Mutating an antibody Fv against a Streptomyces acyl carrier protein

The target was an acyl carrier protein from Streptomyces, or possibly one domain of it. Proteins of this family carry growing acyl chains between biosynthetic enzymes.

Target sequence: MASDREELLTQLTEFVQERLLSEPDPQGLAPDTPLLEWGILTSMNTAQLLTYIRDELGTNIPPTELTGTNFQNLDSITDLVLTLR

Starting Fv, heavy and light variable domains: VH: DVQLQESGPSLVKPSQTLSLTCSVTGDSVTSDPWSWIRKFPGNRLEYMGYVRPGGNTVYNPSLKSRISITRDTSKNQYYLDLNSVTTEDTATYYCANLVKGYWGQGTLVTVSA VL: DIVLTQSPATLSVTPGNSVSLSCRASQSIIDNLHWYQQKSHESPRLLIKYASELESGIPSRFSGSGSGTDFTLSINSVETEDFGMYFCQQLGNVLRTFGGGTKLEIK

Co-folded model of the target and the binder:
């Protein structure tokens, strides 16, 4: 039923909303919410996200892919992970 | 077309509260984070803080005990309150949407006895 | 917090020559750095996003490079309209911060 992309996007969205945010955003997160511009993703919690992606989703993101473009929103992160699988 | 306009007093006495309004037209104060930034006489910029679409605020730790950013969505305005000002708070104050690159024209506030 | 150190504080240049402005972050911010220009009596103007992405409407003589902690704004063939202040701004932390600025002035 759900595509691999849809499932991955859901997993990443839940991780960011439930485990990275110190204060929940009352509006929630859309796939295109600019995580960096909204101050949701930072240098420190990006490390937590990378650990989640490696340990729980099975993907190692090489340092050369750690860019603002790739990590600007959940859609971009999802697409990056799919590309690296 | 998006316009931001700062308004408020140009002169504030030490120990008082500096209060500024940013009036936004052409966009919503709930669309993006909306910021207050100030430029000191020596051309140094300081990011004071912002309010997220959901209402949460982020403040510069150097101002944390003195700063408040609030908004009124019905008027499409957001506000800066800076308590207990000193002459070192003399600056040009800007409201801004740094996601879309919109800035107000800036308003000079002088803190003087 | 993340401190941005810009150098030099003042850079004098004859129009037509090229210059490079430095911004150094106190910790890695990957490429989460923007460059702004502020001319006298104007609001800041975004030039470069994410270290190297030229903002729409900005002349191609401006370019940005770097990642991690060391970043450079380059202006090829400086024009008289380019004189003013240049600031870097980081988005690597919940609180954004600005560098101290570089004043670009006519030699």
């Amino acid at each position: 039923m759900a595509s691999d992309r849809e499932e991955l996007l859901t997993q990443l969205t839940e991780f960011v909303q439930e485990r990275l945010l110190s204060e929940p955003d009352p509006q929630g997160l859309a796939p295109d919410t600019p995580l960096l511009e909204w101050g949701i993703l930072t240098s420190m919690n990006t490390a937590q996200l990378l650990t989640y992606i490696r340990d729980e989703l099975g993907t190692n993101i090489p340092p050369t892919e750690l860019t603002g473009t790739n990590f600007q929103n959940l859609d971009s992160i999802t697409d990056l992970v799919l590309t690296l699988r | 077309d998006v316009q931001l306009q700062e308004s408020g007093p140009s002169l504030v006495k030490p120990s008082q509260t500096l209060s500024l309004t940013c009036s936004v037209t052409g966009d919503s104060v709930t669309s993006d984070p909306w910021s207050w930034i100030r430029k000191f006489p020596g051309n140094r910029l300081e990011y004071m803080g912002y309010v997220r679409p959901g209402g949460n605020t982020v403040y510069n730790p150097s101002l944390k005990s003195r700063i408040s950013i609030t908004r009124d969505t019905s008027k499409n305005q957001y506000y800066l309150d800076l308590n207990s000002v000193t002459t070192e708070d003399t600056a040009t104050y800007y409201c801004a949407n740094l996601v879309k690159g919109y800035w107000g024209q800036g308003t000079l506030v002088t803190v003087s006895a | 917090d993340i401190v941005l150190t810009q150098s030099p504080a003042t850079l004098s240049v004859t129009p037509g020559n090229s210059v490079s402005l430095s911004c150094r972050a106190s910790q890695s911010i990957i490429d989460n750095l923007h460059w702004y220009q502020q001319k006298s009596h104007e609001s800041p103007r975004l030039l470069i996003k994410y270290a190297s992405e030229l903002e729409s409407g900005i002349p191609s003589r401006f370019s940005g490079s770097g990642s991690g902690t060391d970043f450079t704004l380059s202006i090829n063939s400086v024009e008289t309209e380019d004189f003013g202040m240049y600031f870097c701004q980081q988005l690597g932390n919940v609180l954004r911060t600005f560098g101290g600025g570089t004043k670009l002035e006519i030699k």

The site took in helical target residues around Leu36 to Trp38 and Gly68 to Gln72, with loops that included Glu23, Gly39, Ser43, Leu66 and Thr67. Numbering runs sequentially along each chain and follows no antibody convention. All structures and changes in binding came from computation, and none was measured in the lab. Each variant was compared with its parent, the best design up to that point.

1. The first variant had serine in place of both heavy-chain Tyr50 and Arg52 (CDR-H2), and tyrosine in place of light-chain Gly92 (CDR-L3). The starting Fv had no reliable placement on the target, so these residues had no assignable contacts. The predicted grip loosened. The variant could not be placed reliably either, which left no structural explanation, and the starting Fv remained the parent.

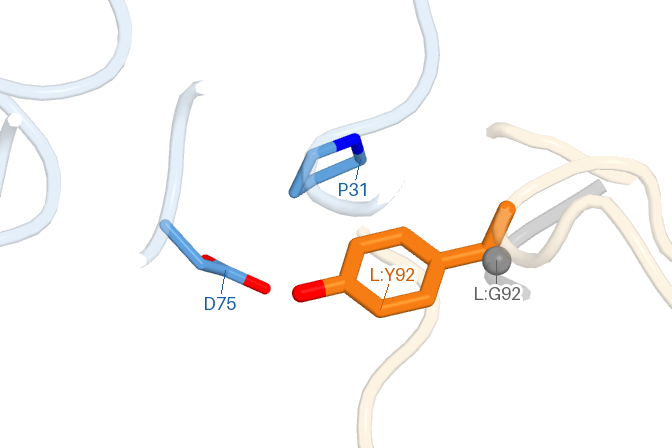
Tyrosine in place of light-chain Gly92 near target Pro31 and Asp75, with the old binder laid onto the new pose; in close-ups the old side chain is gray, the new one orange and the target's residues blue. Dashes in these pictures mark polar contacts in a single prediction; the text follows the consensus of the predictions, so the two can differ.

2. Next came valine in place of heavy-chain Pro33 (CDR-H1) and tryptophan in place of light-chain Tyr50 (CDR-L2), again with no earlier contacts to go on. Modelled in complex, this variant seemed a stronger binder, and it became the parent. A definite pose emerged, with heavy-chain Val33 against target Trp38 and light-chain Trp50 across target Leu36, Glu37 and Gly68. Both plausibly offered useful nonpolar surface, though their contributions could not be separated.

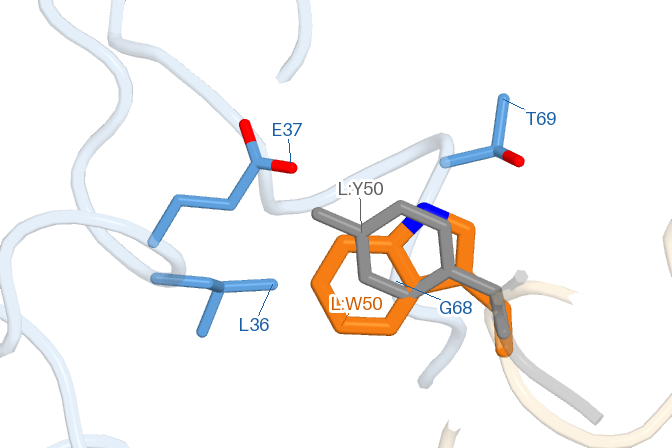
Tryptophan in place of light-chain Tyr50, with target Leu36, Glu37, Gly68 and Thr69.

3. Aspartate went in place of heavy-chain Asn56 (CDR-H2), which hydrogen-bonded to the backbone of target Pro24, and glutamine in place of light-chain Leu91 (CDR-L3), which lay against target Glu37. The calculations indicated that the pair disfavored complex formation, and it was dropped. The pose became uncertain. Aspartate lacks the amide donor of asparagine and glutamine makes a nonpolar contact polar, so either could have been responsible.

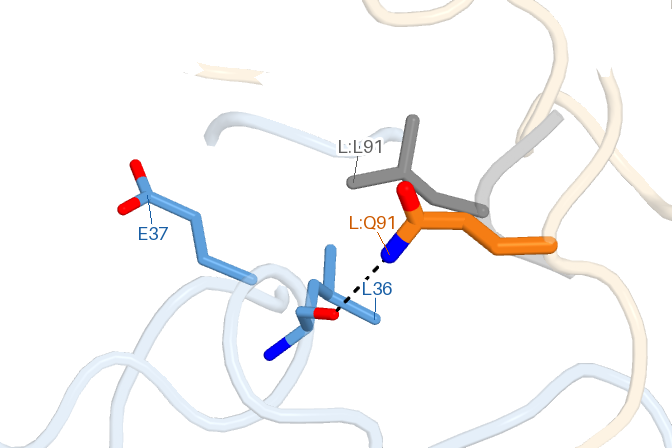
Glutamine in place of light-chain Leu91, with target Leu36 and Glu37.

4. This variant had isoleucine in place of heavy-chain Tyr50, which grazed target Trp38 and Gly39, and histidine in place of light-chain Gly92, whose backbone hydrogen-bonded to target Ser43. Predicted affinity stood far below that of the parent, and no dependable pose remained. An imidazole may have crowded the close approach to target Ser43, or the tyrosine may have mattered more than its light touch suggested.

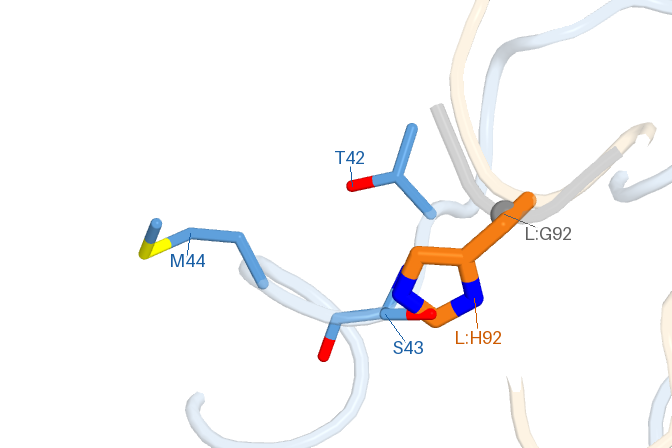
Histidine in place of light-chain Gly92, laid onto the earlier design's pose, with target Thr42, Ser43 and Met44.

5. Leucine was tried alone in place of light-chain Asn32 (CDR-L1), which only brushed target Leu36, Ser43 and Gly68. Per the model, this probably enhanced recognition greatly, and the variant became the parent. The new leucine packed against target Leu36, and heavy-chain Asn56 gained a hydrogen bond to target Glu23. The likely reason was that a poorly engaged amide had given way to a similarly sized hydrocarbon, better matched to its nonpolar neighbor.

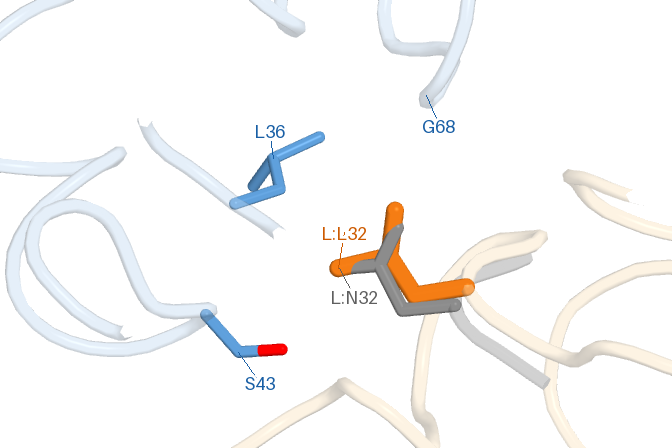
Leucine in place of light-chain Asn32, with target Leu36, Ser43 and Gly68.

6. Lysine in place of heavy-chain Tyr50, still at the edge of target Trp38 and Gly39, was paired with glutamate in place of light-chain Asp31 (CDR-L1). That aspartate rested on target Thr67 and hydrogen-bonded to the backbone of target Gly68. The computed effect was strongly unfavorable, and the parent stayed. With no trustworthy pose, the cause was open: a charge had replaced an aromatic ring, and a backbone-binding carboxylate had been lengthened.

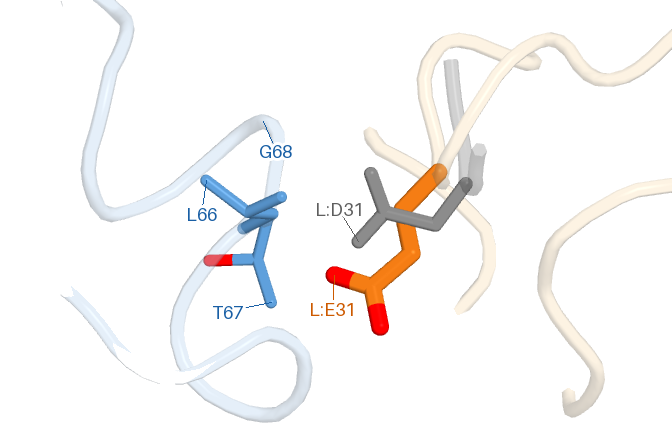
Glutamate in place of light-chain Asp31, laid onto the earlier design's pose, with target Leu66, Thr67 and Gly68.

7. Serine in place of heavy-chain Tyr50, beside target Trp38, came with tyrosine in place of light-chain Arg96 (CDR-L3). The arginine hydrogen-bonded to the backbone of target Leu36 and Glu37 and packed against the latter. The predicted grip loosened sharply, and the Fv could no longer be positioned with confidence. Tyrosine cannot reproduce the several donors of a guanidinium group, although the heavy-chain mutation may have shared the blame.

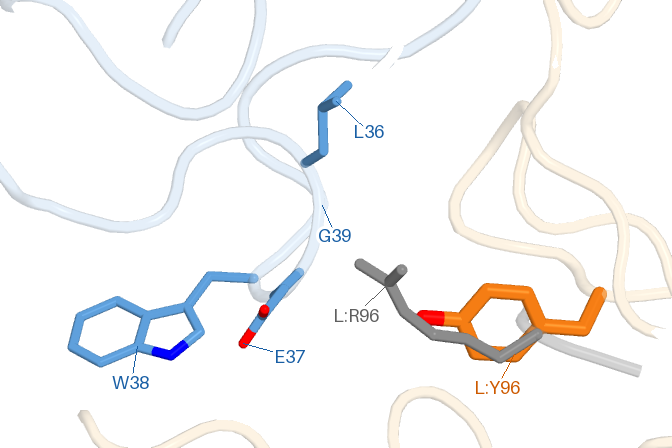
Tyrosine in place of light-chain Arg96, with target Leu36, Glu37, Trp38 and Gly39.

8. Three mutations went in together: valine in place of heavy-chain Pro53 (CDR-H2), asparagine in place of light-chain Ile29 (CDR-L1) and phenylalanine in place of light-chain Leu91. The proline packed on target Trp38, the isoleucine skimmed target Ser43, and the leucine met target Glu37. In the model this seemed a much weaker binder, and it was set aside. No clear pose survived. Disturbed loop shapes or excess bulk near target Glu37 were both plausible causes.

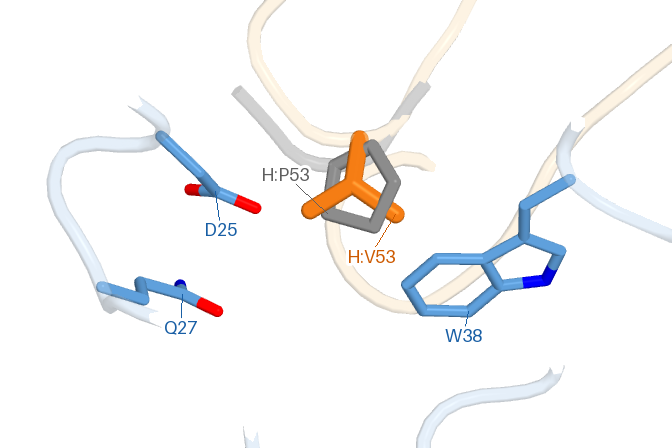
Valine in place of heavy-chain Pro53, with target Asp25, Gln27 and Trp38.

9. Aspartate in place of heavy-chain Asn56, which now packed against and hydrogen-bonded to target Glu23, was combined with tyrosine in place of light-chain Asn93 (CDR-L3), a marginal neighbor of target Thr42. The calculations indicated a roughly neutral effect on complex formation, and the parent was retained. Neither new residue held a steady contact, and light-chain Arg96 stopped packing on target Glu37. The bond to target Glu23 therefore looked dispensable.

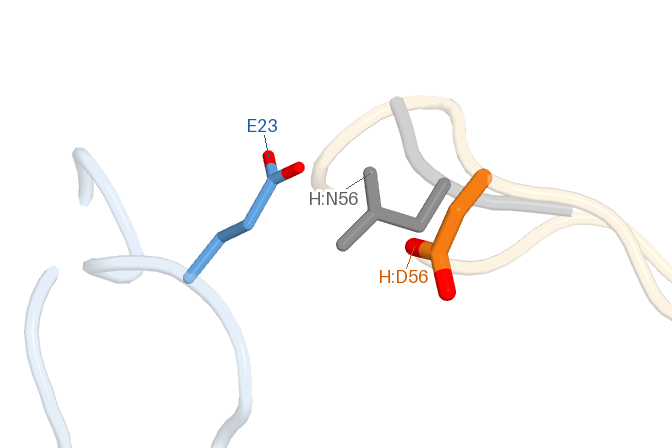
Aspartate in place of heavy-chain Asn56, with target Glu23.

10. The heavy chain received asparagine in place of Tyr50 and tyrosine in place of Arg52. The old tyrosine grazed target Trp38 and Gly39, while the arginine hydrogen-bonded to the backbone of both. Computed affinity fell far below that of the parent. Heavy-chain Tyr52 packed on target Trp38 and bonded to its backbone but missed Gly39, and heavy-chain Asn50 made no lasting contact. The heavy-chain Asn56 bond to target Glu23 and the light-chain Arg96 packing on target Glu37 also went. Extra aromatic contact apparently could not make up for these losses.

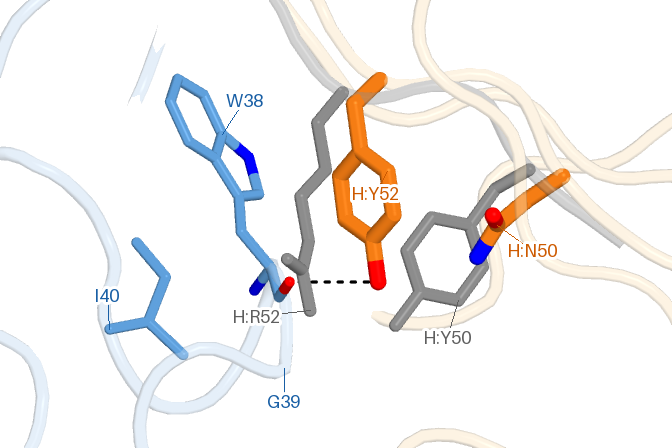
Tyrosine in place of heavy-chain Arg52 and asparagine in place of heavy-chain Tyr50, with target Trp38, Gly39 and Ile40.

11. The sole mutation was threonine in place of light-chain Arg96, the donor to the backbone of target Leu36 and Glu37. According to the model, it probably impaired recognition severely, and it was not kept. Threonine made no steady contact. Heavy-chain Tyr50 gained a bond to the backbone of target Trp38, but heavy-chain Arg52 lost target Gly39, and light-chain Lys49 lost its salt bridge with target Glu37. The arginine's reach and positive charge seemed to hold neighboring contacts in register, which also fitted the earlier result with tyrosine.

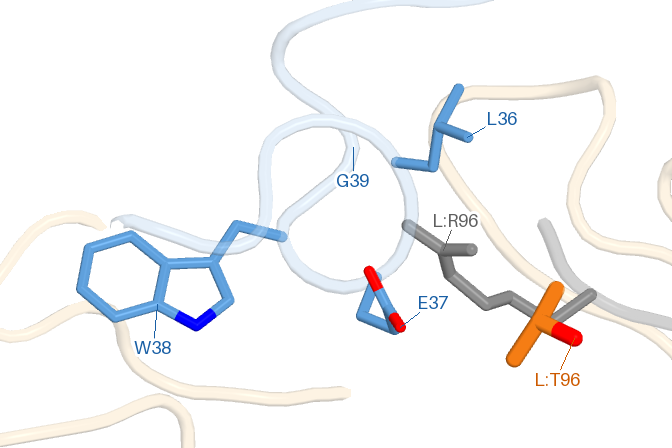
Threonine in place of light-chain Arg96, with target Leu36, Glu37, Trp38 and Gly39.

12. Leucine was put in place of light-chain Glu55 (CDR-L2), which had no consistent contact with the target. The predicted effect on binding was negligible, and the parent stayed. Leucine made no contact either, so the position was presumably too remote for its charge to matter.

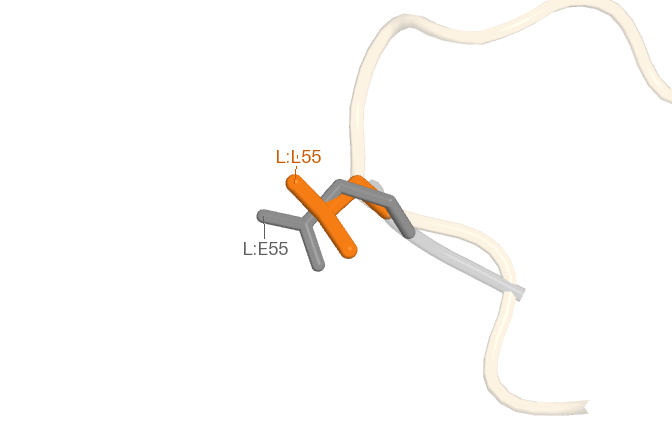
Leucine in place of light-chain Glu55, with no target residue close enough to draw.

13. The heavy chain took isoleucine in place of Val58 (CDR-H2) and aspartate in place of Gly101 (CDR-H3), neither of which steadily touched the target. The predicted grip tightened, and both were carried forward. The new side chains also stayed clear of the target. Heavy-chain Tyr50 gained a hydrogen bond to the backbone of target Trp38, while light-chain Arg96 gave up its bond to target Leu36 and its packing on Glu37. These contacts did not readily explain the gain, which may have come indirectly through loop positioning.

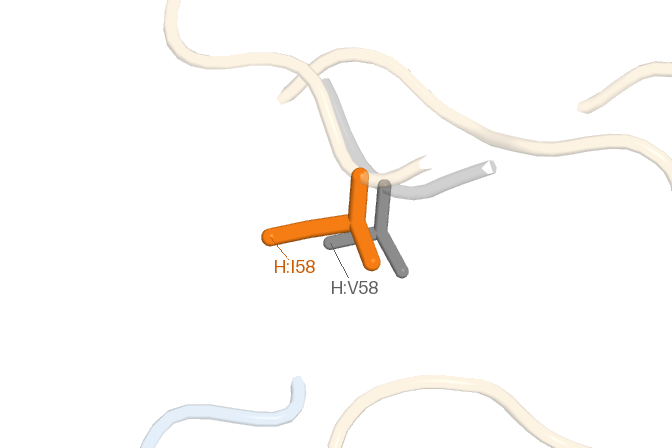
Isoleucine in place of heavy-chain Val58, with no target residue close enough to draw.

14. Leucine went in place of light-chain Asp31, which still lay on target Thr67 and bonded to the backbone of target Gly68. The modelled variant seemed a far weaker binder and was discarded. Leucine packed on target Leu66 and Thr67 but could not make the hydrogen bond. Heavy-chain Tyr50 lost its bond to target Trp38, and packing lapsed between heavy-chain Asn56 and target Glu23 and between light-chain Leu91 and target Glu37. A polar anchor was apparently worth more here than added nonpolar contact.

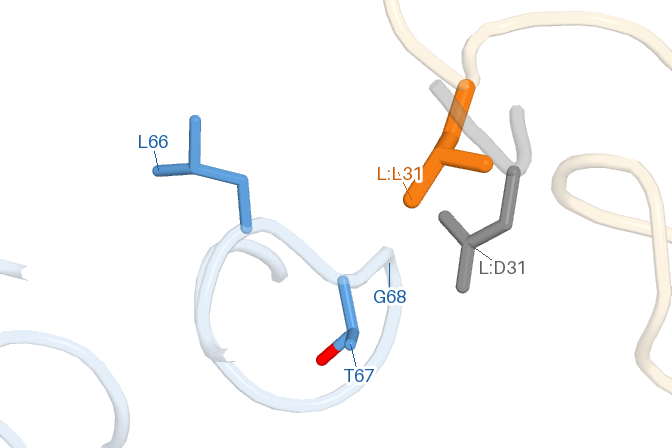
Leucine in place of light-chain Asp31, with target Leu66, Thr67 and Gly68.

15. This variant combined serine in place of heavy-chain Gly54 (CDR-H2), tyrosine in place of light-chain Trp50 and aspartate in place of light-chain Gly92. The first had no steady contact, the tryptophan covered target Leu36, Glu37 and Gly68, and the last bonded through its backbone to target Ser43. The calculations indicated that the set disfavored complex formation, so the parent stood. Heavy-chain Ser54 just reached target Asp25, and light-chain Arg96 regained its packing on target Glu37, but the smaller tyrosine no longer covered that glutamate. Light-chain Asp92 packed on and bonded to target Ser43, though without the backbone-to-backbone pairing. Either loss could have contributed.

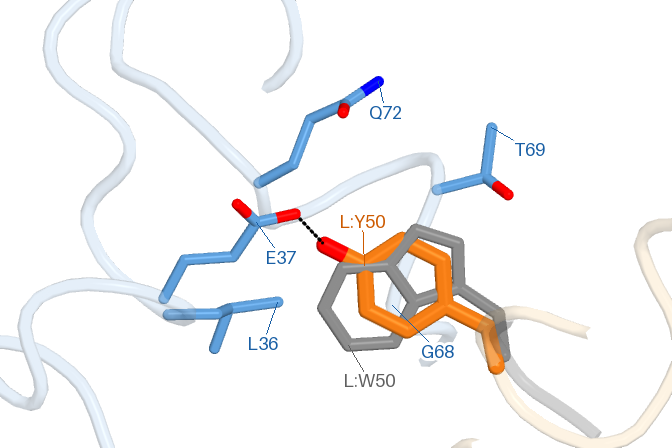
Tyrosine in place of light-chain Trp50, with target Leu36, Glu37, Gly68, Thr69 and Gln72.

16. Glutamate was now tested alone in place of light-chain Asp31, the partner of target Thr67 and Gly68. Predicted affinity stood far below that of the parent, which was kept. Glutamate still rested on target Thr67 but missed the Gly68 backbone. Light-chain Arg96 recovered its bond to target Leu36, while heavy-chain Tyr50 lost its bond to target Trp38. Since leucine had forfeited the same two bonds, the position seemed to need an acceptor of aspartate's length, and charge alone was not enough.

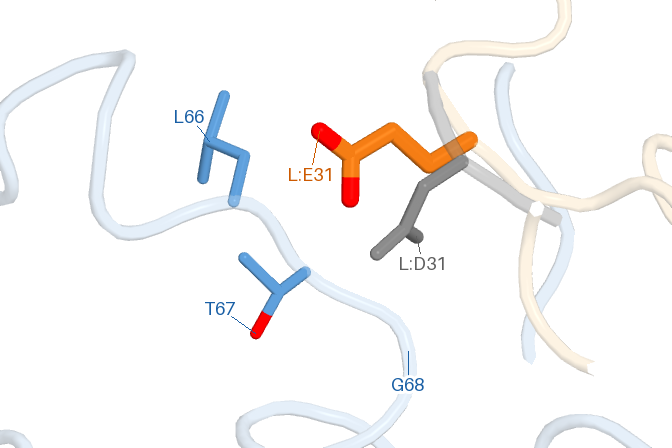
Glutamate in place of light-chain Asp31, with target Leu66, Thr67 and Gly68.

17. The light chain received threonine in place of Ile30 (CDR-L1), serine in place of Gly92 and threonine in place of Asn93. The isoleucine packed on target Leu66, the glycine backbone bonded to target Ser43, and the asparagine brushed target Thr42. Per the model, the set probably enhanced recognition, and all three were kept. Light-chain Ser92 preserved the backbone bonds to target Ser43 and added one from its side chain, while Thr30 and Thr93 only lightly touched target Leu66 and Thr42, respectively. A small hydroxyl may have fitted where tyrosine, histidine and aspartate did not, but no variant isolated this position.

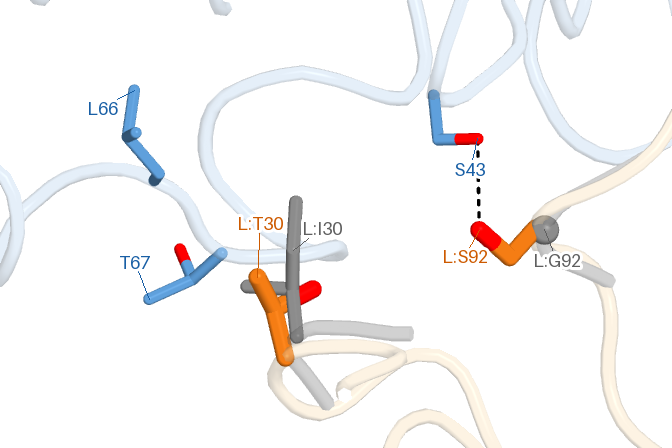
Serine in place of light-chain Gly92 and threonine in place of light-chain Ile30, with target Ser43, Leu66 and Thr67.

That last variant was the best overall, with a confidently modelled interface and far better predicted binding than the starting Fv. It carried heavy-chain Val33, Ile58 and Asp101, and light-chain Thr30, Leu32, Trp50, Ser92 and Thr93.

Final Fv: VH: DVQLQESGPSLVKPSQTLSLTCSVTGDSVTSDVWSWIRKFPGNRLEYMGYVRPGGNTIYNPSLKSRISITRDTSKNQYYLDLNSVTTEDTATYYCANLVKDYWGQGTLVTVSA VL: DIVLTQSPATLSVTPGNSVSLSCRASQSITDLLHWYQQKSHESPRLLIKWASELESGIPSRFSGSGSGTDFTLSINSVETEDFGMYFCQQLSTVLRTFGGGTKLEIK

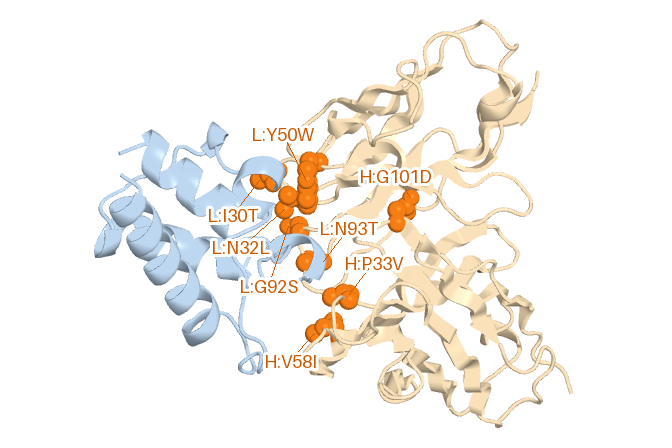
The whole final complex, with the target pale blue, the binder pale orange and the side chains that differ from the start as orange spheres.

The predictions favored nonpolar cover for target Leu36 to Trp38, combined with hydrogen bonds to exposed backbone. Target Leu36 suited light-chain Leu32, the clearest single gain, alongside the broad ring of light-chain Trp50. Target Trp38 was packed by heavy-chain Val33, Tyr50 and Pro53 and hydrogen-bonded by heavy-chain Asp32. Target Glu37 lay against light-chain Leu91 and heavy-chain Val99 and paired with the framework's light-chain Lys49. The backbone of target Glu37 to Gly39 called for long donors, supplied by light-chain Arg96 and heavy-chain Arg52 and Tyr50. On the flanks, the models favored a short carboxylate at light-chain position 31 for target Gly68, with light-chain Glu53 bonding to target Thr69, and a small residue at light-chain position 92 for target Ser43.

The predictions argued most directly against replacing light-chain Arg96 with a short side chain, and against making light-chain Asp31 longer or nonpolar. Replacing heavy-chain Tyr50 or light-chain Leu91, or going beyond serine in size at light-chain position 92, also fared poorly, though always alongside other mutations. Extra packing was not predicted to repay the loss of a well-placed backbone hydrogen bond.